A nanobody against DivK, round by round

The target was the polar-differentiation response regulator DivK from Pseudoalteromonas, possibly a single domain of it: MCEEQTITPPDLNHLSILIAEDNALNTVIIKAMMEATNATLHFVTNGADAVEQFTALSPDLILMDIQIPKMDGMEACRRIKSENADVPIIAITANMMKNDVLNYHRIGFNSHIAKPIDKNVLYKTLKGFVDNSNVLDD

The starting binder was a nanobody (VHH): EVQLQESGGGLVQAGGSLRLSCAASGSTFRISLVGWYRQAPGKQREVVAVIKALGSTARVDSVKGRFTISRDNAKNTVYLQMNSLKPEDTAVYYCNVKPGFPDGLEEWGKGTLVTVSS

Predicted complex (target, then binder):
Amino acid sequence: MCEEQTITPPDLNHLSILIAEDNALNTVIIKAMMEATNATLHFVTNGADAVEQFTALSPDLILMDIQIPKMDGMEACRRIKSENADVPIIAITANMMKNDVLNYHRIGFNSHIAKPIDKNVLYKTLKGFVDNSNVLDD
Amino acid sequence: EVQLQESGGGLVQAGGSLRLSCAASGSTFRISLVGWYRQAPGKQREVVAVIKALGSTARVDSVKGRFTISRDNAKNTVYLQMNSLKPEDTAVYYCNVKPGFPDGLEEWGKGTLVTVSS
């Protein structure tokens, strides 16, 4: 069941986001979804370049496709987290079995999004990261 | 790991003003809830004011109209402008960075003392 109609993208104009995806069509789709957030976007097509660009750019957030060439997303996440454990990394994956999800967390992924990417799920996840609950009730 | 350094505390007469600053080093400041807390002697630490990653703010009622929180994301710095200070505002003031994402690490500064004399 569709939970809601289209969720409004959050305004992330202050953030730099690194996106690792090797499929050209998926890149066009993700780019369109993420451009609506006004964030500064950087794209790479493999895990080795993801690690290199993380070091060069110090992004605020990373979207990481698990299945990318040269160095897969699991290894890239592990290397990035060894450099900076604090950067949030979201796994993008078709493998949503319970053991797969537990392994993503163990490796260091902070969250995950199932493929094919649903725009409403993407924006809800991003909003959850930046739109904390009001600490002051009343 | 985010590291937080507060400054701007000191002794001030009632009715005076102080501006606290907290510089953060690290990658989570711009995506996190940031705030100021205070702890008076013998009391529990309490929230004073917070500012969300998207810019909205909230303050505890006792400081409304007197304290203003702001952030400069380019400098990874949060400020607390404190006007019309009262002796009951005397406390150690701590800055705080609280990530909204799973497994993010909450960080605290070491604190800066504000003393308001009557």

The site combined a nonpolar patch (target Leu15, Pro88, Phe129 and Val130), a polar rim (His14, Asp60, Asn84, Asp86 and Asn110) and a C-terminal loop running from Asp131 to Asp137. The binder set Ile31 of CDR1, Leu54 of CDR2 and Phe101 of CDR3 against the patch, while its Arg30 and Lys52 formed salt bridges with target Asp60 and Asp131. Both chains are numbered sequentially, without an antibody numbering scheme.

All structures and binding outcomes here were predicted by computer, and none was measured. Each round introduced mutations into the best binder so far, called the parent sequence, and was judged against it.

Round 1. S32G, G100E and L105P replaced residues with only glancing contacts: Ser32 with target Asn132, Gly100 with target Gly128, Phe129 and Asn132, and Leu105 with target Asp86. Following these mutations, the complex showed greatly impaired predicted binding, and the parent was kept. No reliable pose emerged. Adding or removing glycine and proline alters backbone freedom, so the loops may have changed shape.

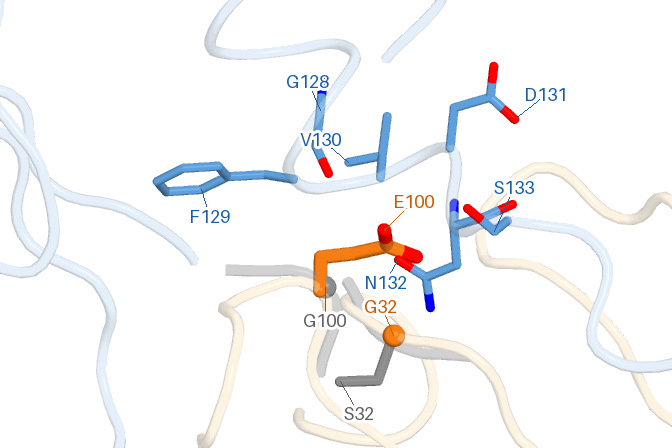
G100E and S32G are overlaid on the parent's pose near target Phe129 and Asn132, with old side chains gray, new ones orange and target residues blue. The close-ups each come from a single predicted structure, whose polar contacts are dashed; only those that persist from model to model count as bonds in the text.

Round 2. S27G, L33F and D103A changed Ser27 and Asp103, hydrogen-bonded to target Asn84 and His105 respectively, and Leu33, which lay against target Asn132 and Val135. Once they were in the sequence, computed affinity was much lower, and they were dropped. The binder could not be placed with confidence. Both side-chain hydrogen bonds had become impossible, and phenylalanine may have crowded the target's C-terminal loop.

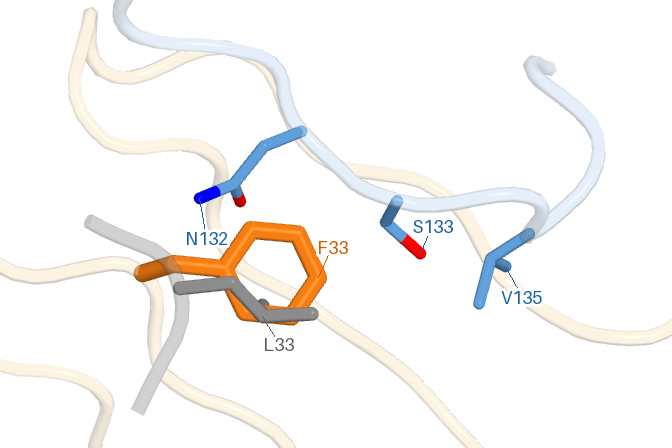
L33F is shown with target Asn132, Ser133 and Val135.

Round 3. G26S, G100T and D103L altered Gly26, which had no lasting target contact, Gly100, which grazed target residues 128, 129 and 132, and Asp103, the partner of target His105. If tested, this variant was expected to come out ahead, and it became the parent sequence with all three mutations. Thr100 packed and hydrogen-bonded against target Asn132, Leu103 brushed target His105 and residues 108 to 110, and Ser26 made no steady contact.

Elsewhere, binder Leu33 gained target Asn134, Lys52 formed a salt bridge with target Asp137, and a backbone hydrogen bond to target Asn132 appeared at Ala53 while one at Lys98 disappeared. A firmer hold on the C-terminal loop plausibly helped, although no mutation was isolated.

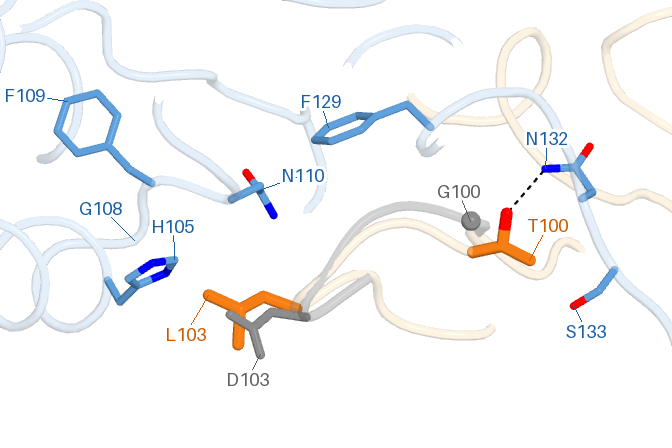
G100T and D103L are shown with target His105, Asn110, Phe129 and Asn132.

Round 4. S27G, L54P and T100S targeted Ser27's hydrogen bond to target Asn84, Leu54's packing on target Val130 and Thr100's hold on target Asn132. In the calculations, they appeared to compromise binding severely, so the parent stood. No dependable pose was found. Serine kept the hydroxyl at position 100, but the lost methyl group, the missing Ser27 side chain or a proline-distorted CDR2 could each have mattered.

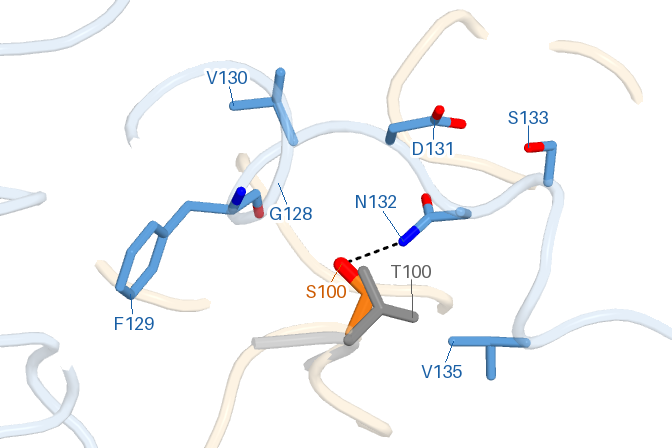
T100S is shown with target Phe129, Asn132 and Ser133.

Round 5. R59P and L103S replaced Arg59, which skimmed target Leu136, and Leu103, lightly touching the target around His105 and Asn110. As modelled, this variant might well bind less tightly than the parent sequence, and it was set aside. Pro59 had no steady contact, and Ser103 only grazed target Asn110. Binder Ile31 traded target Phe129 for Pro88, Leu33 traded target Asn134 for Val135, and Val50 gained target Leu136, while Lys52 lost its bridge to target Asp137. Peripheral changes thus seemed able to unsettle central contacts.

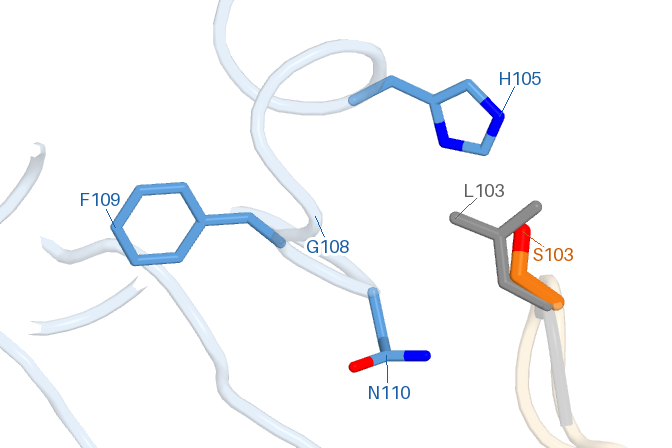
L103S is shown with target His105, Gly108, Phe109 and Asn110.

Round 6. L33S and F101N changed Leu33, which packed on target Asn132 and Asn134 and made a backbone hydrogen bond to the former, and Phe101, which rested on target Pro88, Asn110 and Phe129. With both mutations, predicted binding was heavily impaired, and neither was retained. The pose was uncertain. Small polar side chains probably could not replace the nonpolar surface these residues had buried.

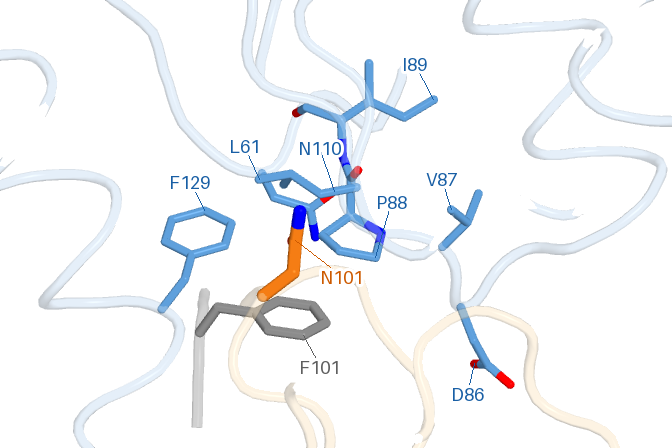
F101N is overlaid on the parent's pose near target Pro88, Asn110 and Phe129.

Round 7. S27T, R59A and F101I altered Ser27, bonded to target Asn84, Arg59, just touching target Leu136, and Phe101, packed on target Pro88, Asn110 and Phe129. Once they were introduced, expected affinity was far lower, and the parent remained. Thr27 kept the hydrogen bond and added packing, while Ala59 still grazed its partner. Ile101 held target Pro88 and Phe129 but lost Asn110. Binder Pro102 lost its backbone bond to target Asn110, Thr100 its packing on target Asn132, and Ile31 swapped target Phe129 for Pro88. This suggested that the phenyl ring had helped seat CDR3.

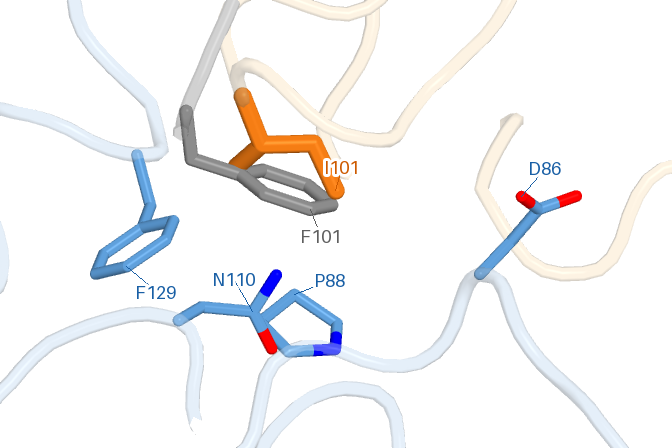
F101I is shown with target Asp86, Pro88, Asn110 and Phe129.

Round 8. I31V and F101R changed both binder residues flanking target Phe129 in the patch; Ile31 also packed on target Leu15 and Val130 and made a backbone hydrogen bond to target Asn132. In a test, the variant would be expected to fall far behind the parent sequence, so it was discarded. No convincing complex formed in the model. Valine probably left space unfilled, while arginine brought charge to a largely nonpolar surface.

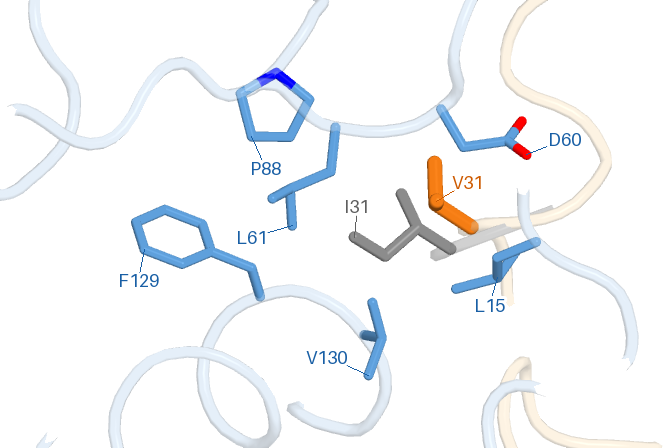
I31V is shown with target Leu15, Pro88, Phe129 and Val130.

Round 9. F29L, A53V and A58Y replaced Phe29, which had no persistent target contact, Ala53, backbone-bonded to target His14 and Asn132, and Ala58, packed on target Leu136. Computationally, they appeared to weaken binding greatly and were not kept. The pose shifted. Leu29 stayed clear and Tyr58 still met target Leu136, while Val53 kept target His14 and gained Val130 but lost Asn132. Binder Ser27 lost its bond to target Asn84, and Ile31 left target Phe129 and Val130. Extra CDR2 bulk may have displaced CDR1.

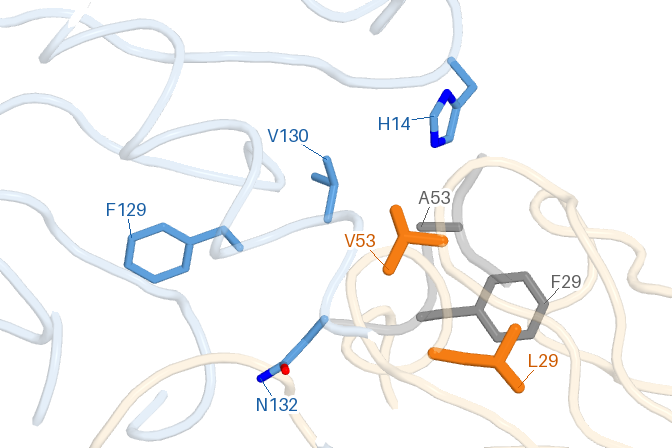
A53V and F29L are shown with target His14, Phe129, Val130 and Asn132.

Round 10. S27D, T100K and F101W altered the binder's contacts with target Asn84, Asn132 and the Pro88–Phe129 patch, respectively. By prediction, this variant might well bind far less tightly, leaving the parent unchanged. It had no trustworthy pose. Lysine and tryptophan may have been too large, and aspartate introduced negative charge near an already acidic rim.

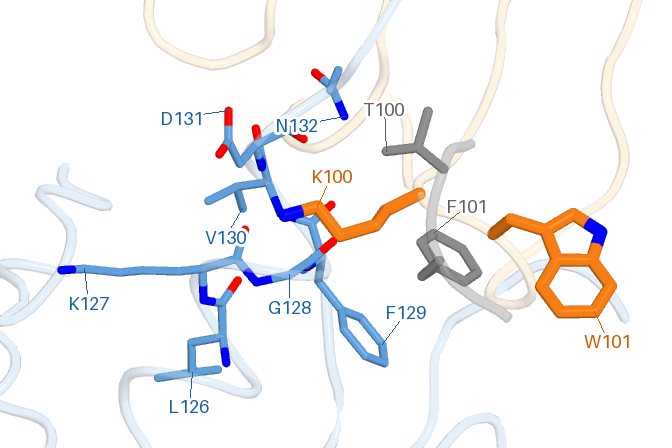
F101W and T100K are overlaid on the parent's pose near target Gly128, Phe129 and Asn132.

Round 11. S27N, K52R and L54R changed Ser27, bonded to target Asn84, Lys52, which lay on target Asn132 and paired with Asp137, and Leu54, resting on target Val130. After these mutations, modelled binding was severely impaired, and the parent was retained. The binder's position was unresolved. Arginine preserved the charge at 52, but at 54 it was probably a poor partner for valine.

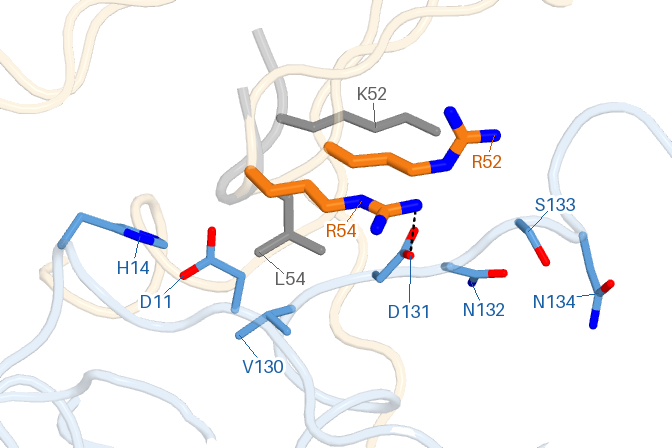
K52R and L54R are shown with target Asp11, Val130, Asp131 and Asn132.

Round 12. S27E and S32H enlarged two serines, one hydrogen-bonded to target Asn84 and the other just reaching target Asn132. With these in place, predicted affinity was much lower, and both were dropped. No pose was credible. Glutamate may have been repelled by target Asp60 or too long for the bond, and histidine may have lacked room.

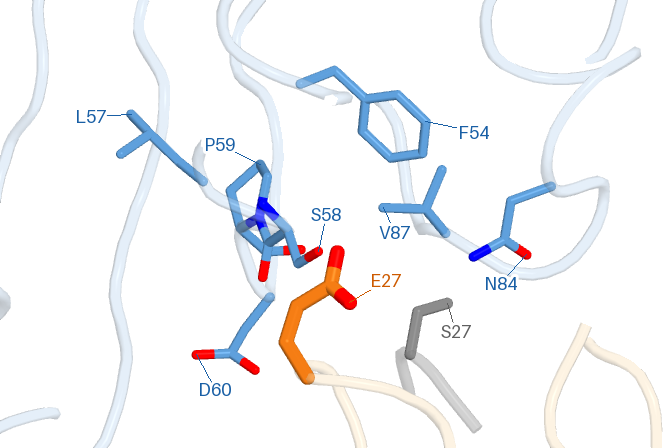
S27E is overlaid on the parent's pose near target Ser58, Asp60 and Asn84.

Round 13. F101L and G104L replaced Phe101, on target Pro88, Asn110 and Phe129, and Gly104, which brushed target Asn110. If assayed, the pair was predicted to trail the parent sequence by a wide margin, so it went no further. Docking was uncertain. Leucine may have been an inadequate substitute for a flat ring at 101, or too restrictive for the backbone at 104.

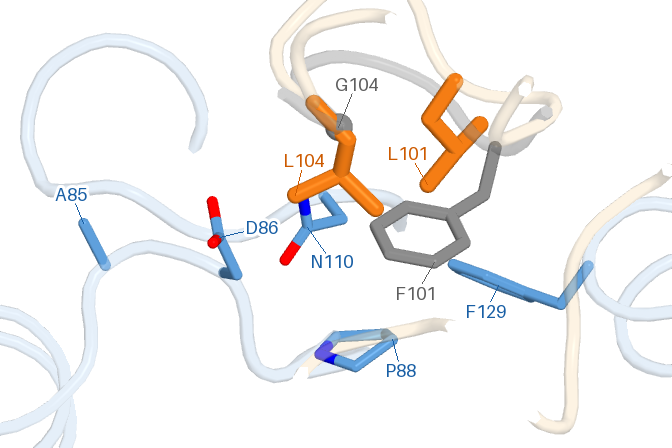
F101L and G104L are shown with target Pro88, Asn110 and Phe129.

Round 14. S27L, S32I and L54Q altered Ser27's bond to target Asn84, Ser32's faint contact with target Asn132 and Leu54's packing on target Val130. In the model, they appeared to damage binding badly, and the parent stayed. No reliable arrangement emerged. A likely reason was mismatched polarity, with greasy side chains facing asparagines and an amide facing valine.

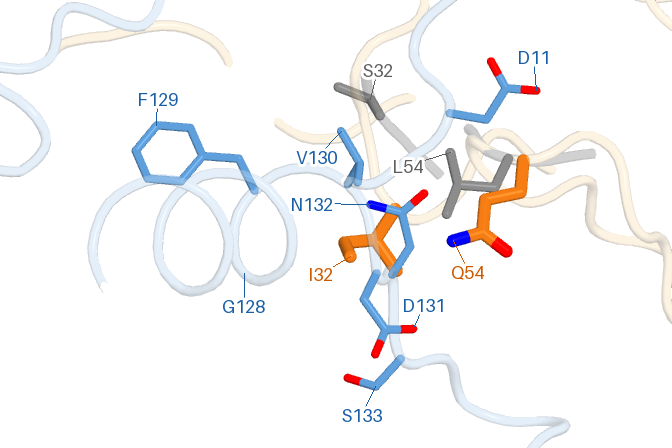
L54Q and S32I are overlaid on the parent's pose near target Val130, Asp131 and Asn132.

Round 15. V50Y, K52D and A58V changed Val50, which grazed target Asn134 and Leu136, Lys52, on target Asn132 and Asp137, and Ala58, on target Leu136. Taken together, they were predicted to leave the binder holding far less tightly, and were discarded. The nanobody adopted a different pose, with Tyr50 on target Val101 and Leu102, Val58 on target Val101, and Asp52 packed and hydrogen-bonded against target Ser111. Reversing the charge at 52 plausibly drove it from the acidic C-terminal loop.

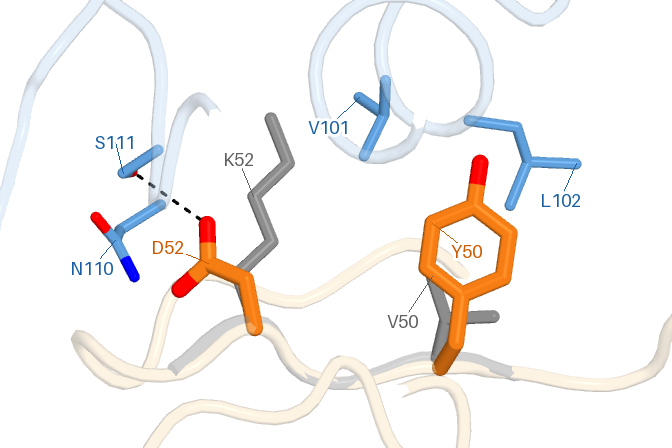
K52D and V50Y are shown with target Val101, Leu102 and Ser111, the parent being overlaid on the variant's pose.

Round 16. R30H and L33Q replaced Arg30, which packed and salt-bridged with target Asp60 and made a backbone bond to His14, and Leu33, on target Asn132 and Asn134. Following these changes, computed binding was greatly impaired, and neither was adopted. The pose could not be trusted. Histidine, shorter and mostly neutral, probably lost the salt bridge, while glutamine offered less nonpolar packing.

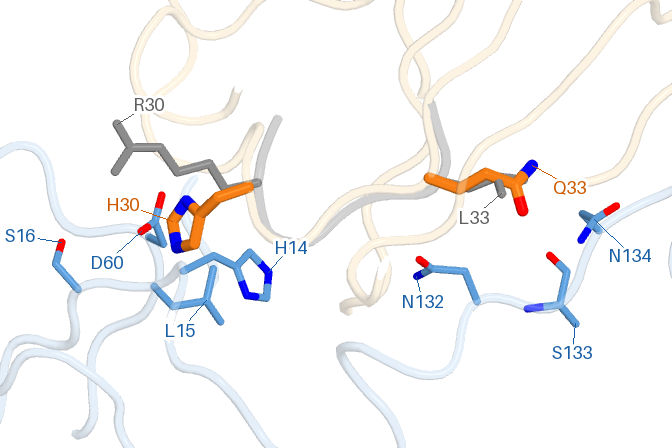
R30H and L33Q are overlaid on the parent's pose near target His14, Asp60, Asn132 and Asn134.

Round 17. R30G, L33F and V50I altered Arg30, paired with target Asp60, Leu33, on target Asn132 and Asn134, and Val50, lightly touching target Asn134 and Leu136. Once they were present, modelled affinity was far lower, and the parent held. No clear pose resulted. Glycine could not form the salt bridge, and phenylalanine may again have fitted poorly.

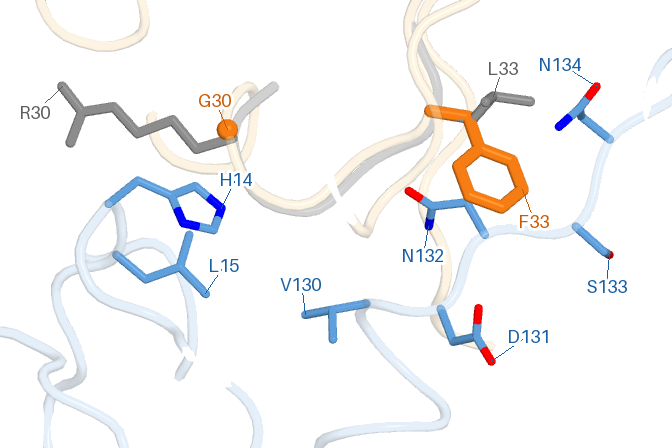
L33F and R30G are overlaid on the parent's pose near target His14, Asn132 and Asn134.

Round 18. S27T and L105V changed Ser27, hydrogen-bonded to target Asn84, and Leu105, which skimmed target Asp86. If tested, this variant was expected to come out ahead of the parent sequence, and both mutations were kept. Thr27 preserved the bond, and Val105 still only skimmed its partner, so the contacts did not explain the gain. The result did suggest that round 7 had suffered from F101I or R59A rather than S27T.

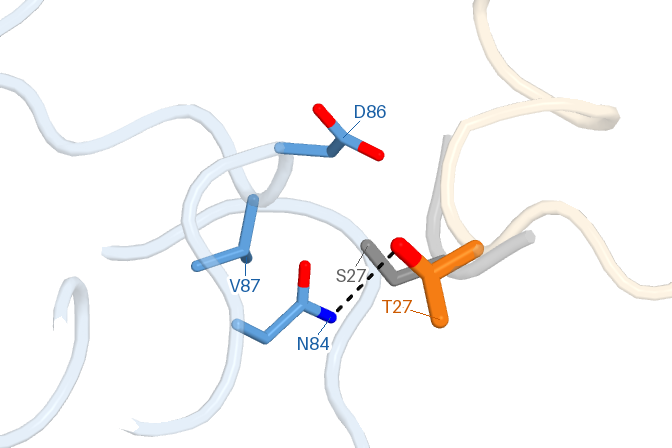
S27T is shown with target Asn84, Asp86 and Val87.

The best design overall carried G26S, S27T, G100T, D103L and L105V. It had a confidently modelled interface and was predicted to bind far better than the starting nanobody.

Its sequence was: EVQLQESGGGLVQAGGSLRLSCAASSTTFRISLVGWYRQAPGKQREVVAVIKALGSTARVDSVKGRFTISRDNAKNTVYLQMNSLKPEDTAVYYCNVKPTFPLGVEEWGKGTLVTVSS

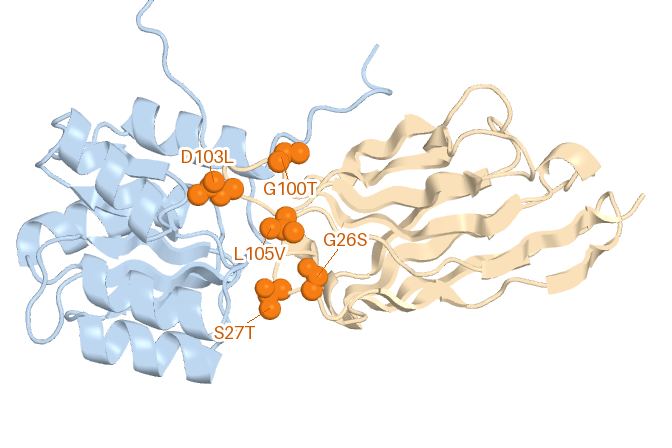
The final complex is shown with the target pale blue, the binder pale orange and side chains differing from the start as orange spheres.

Because mutations always came in groups, the preferences at individual positions remain inferences. At the target's nonpolar patch, the predictions favored binder Ile31 and Leu54 with an aromatic Phe101, beside Pro102 on target Asn110 and Phe129. Every variant that replaced Phe101, even with another hydrophobic residue, fared far worse.

On the rim, they favored a small hydroxyl side chain at binder position 27 for target Asn84, Thr28 against target Asp86, and the long, positive Arg30 for target Asp60. Along the C-terminal loop, they favored binder Thr100, Leu33 and a small Ala53 around target Asn132, Lys52 opposite target Asp137, and Val47 and Ala58 against target Leu136. Leucine suited the edge at binder position 103, despite its light contacts.

The predictions argued against polar or charged replacements on the patch, loss of the positive charges at binder positions 30 and 52, extra bulk at 32, 33 or 53, and new prolines in the binding loops. They also counselled against adding acids opposite this acidic site, where binder Glu107 still lay close to the like charge of target Asp86.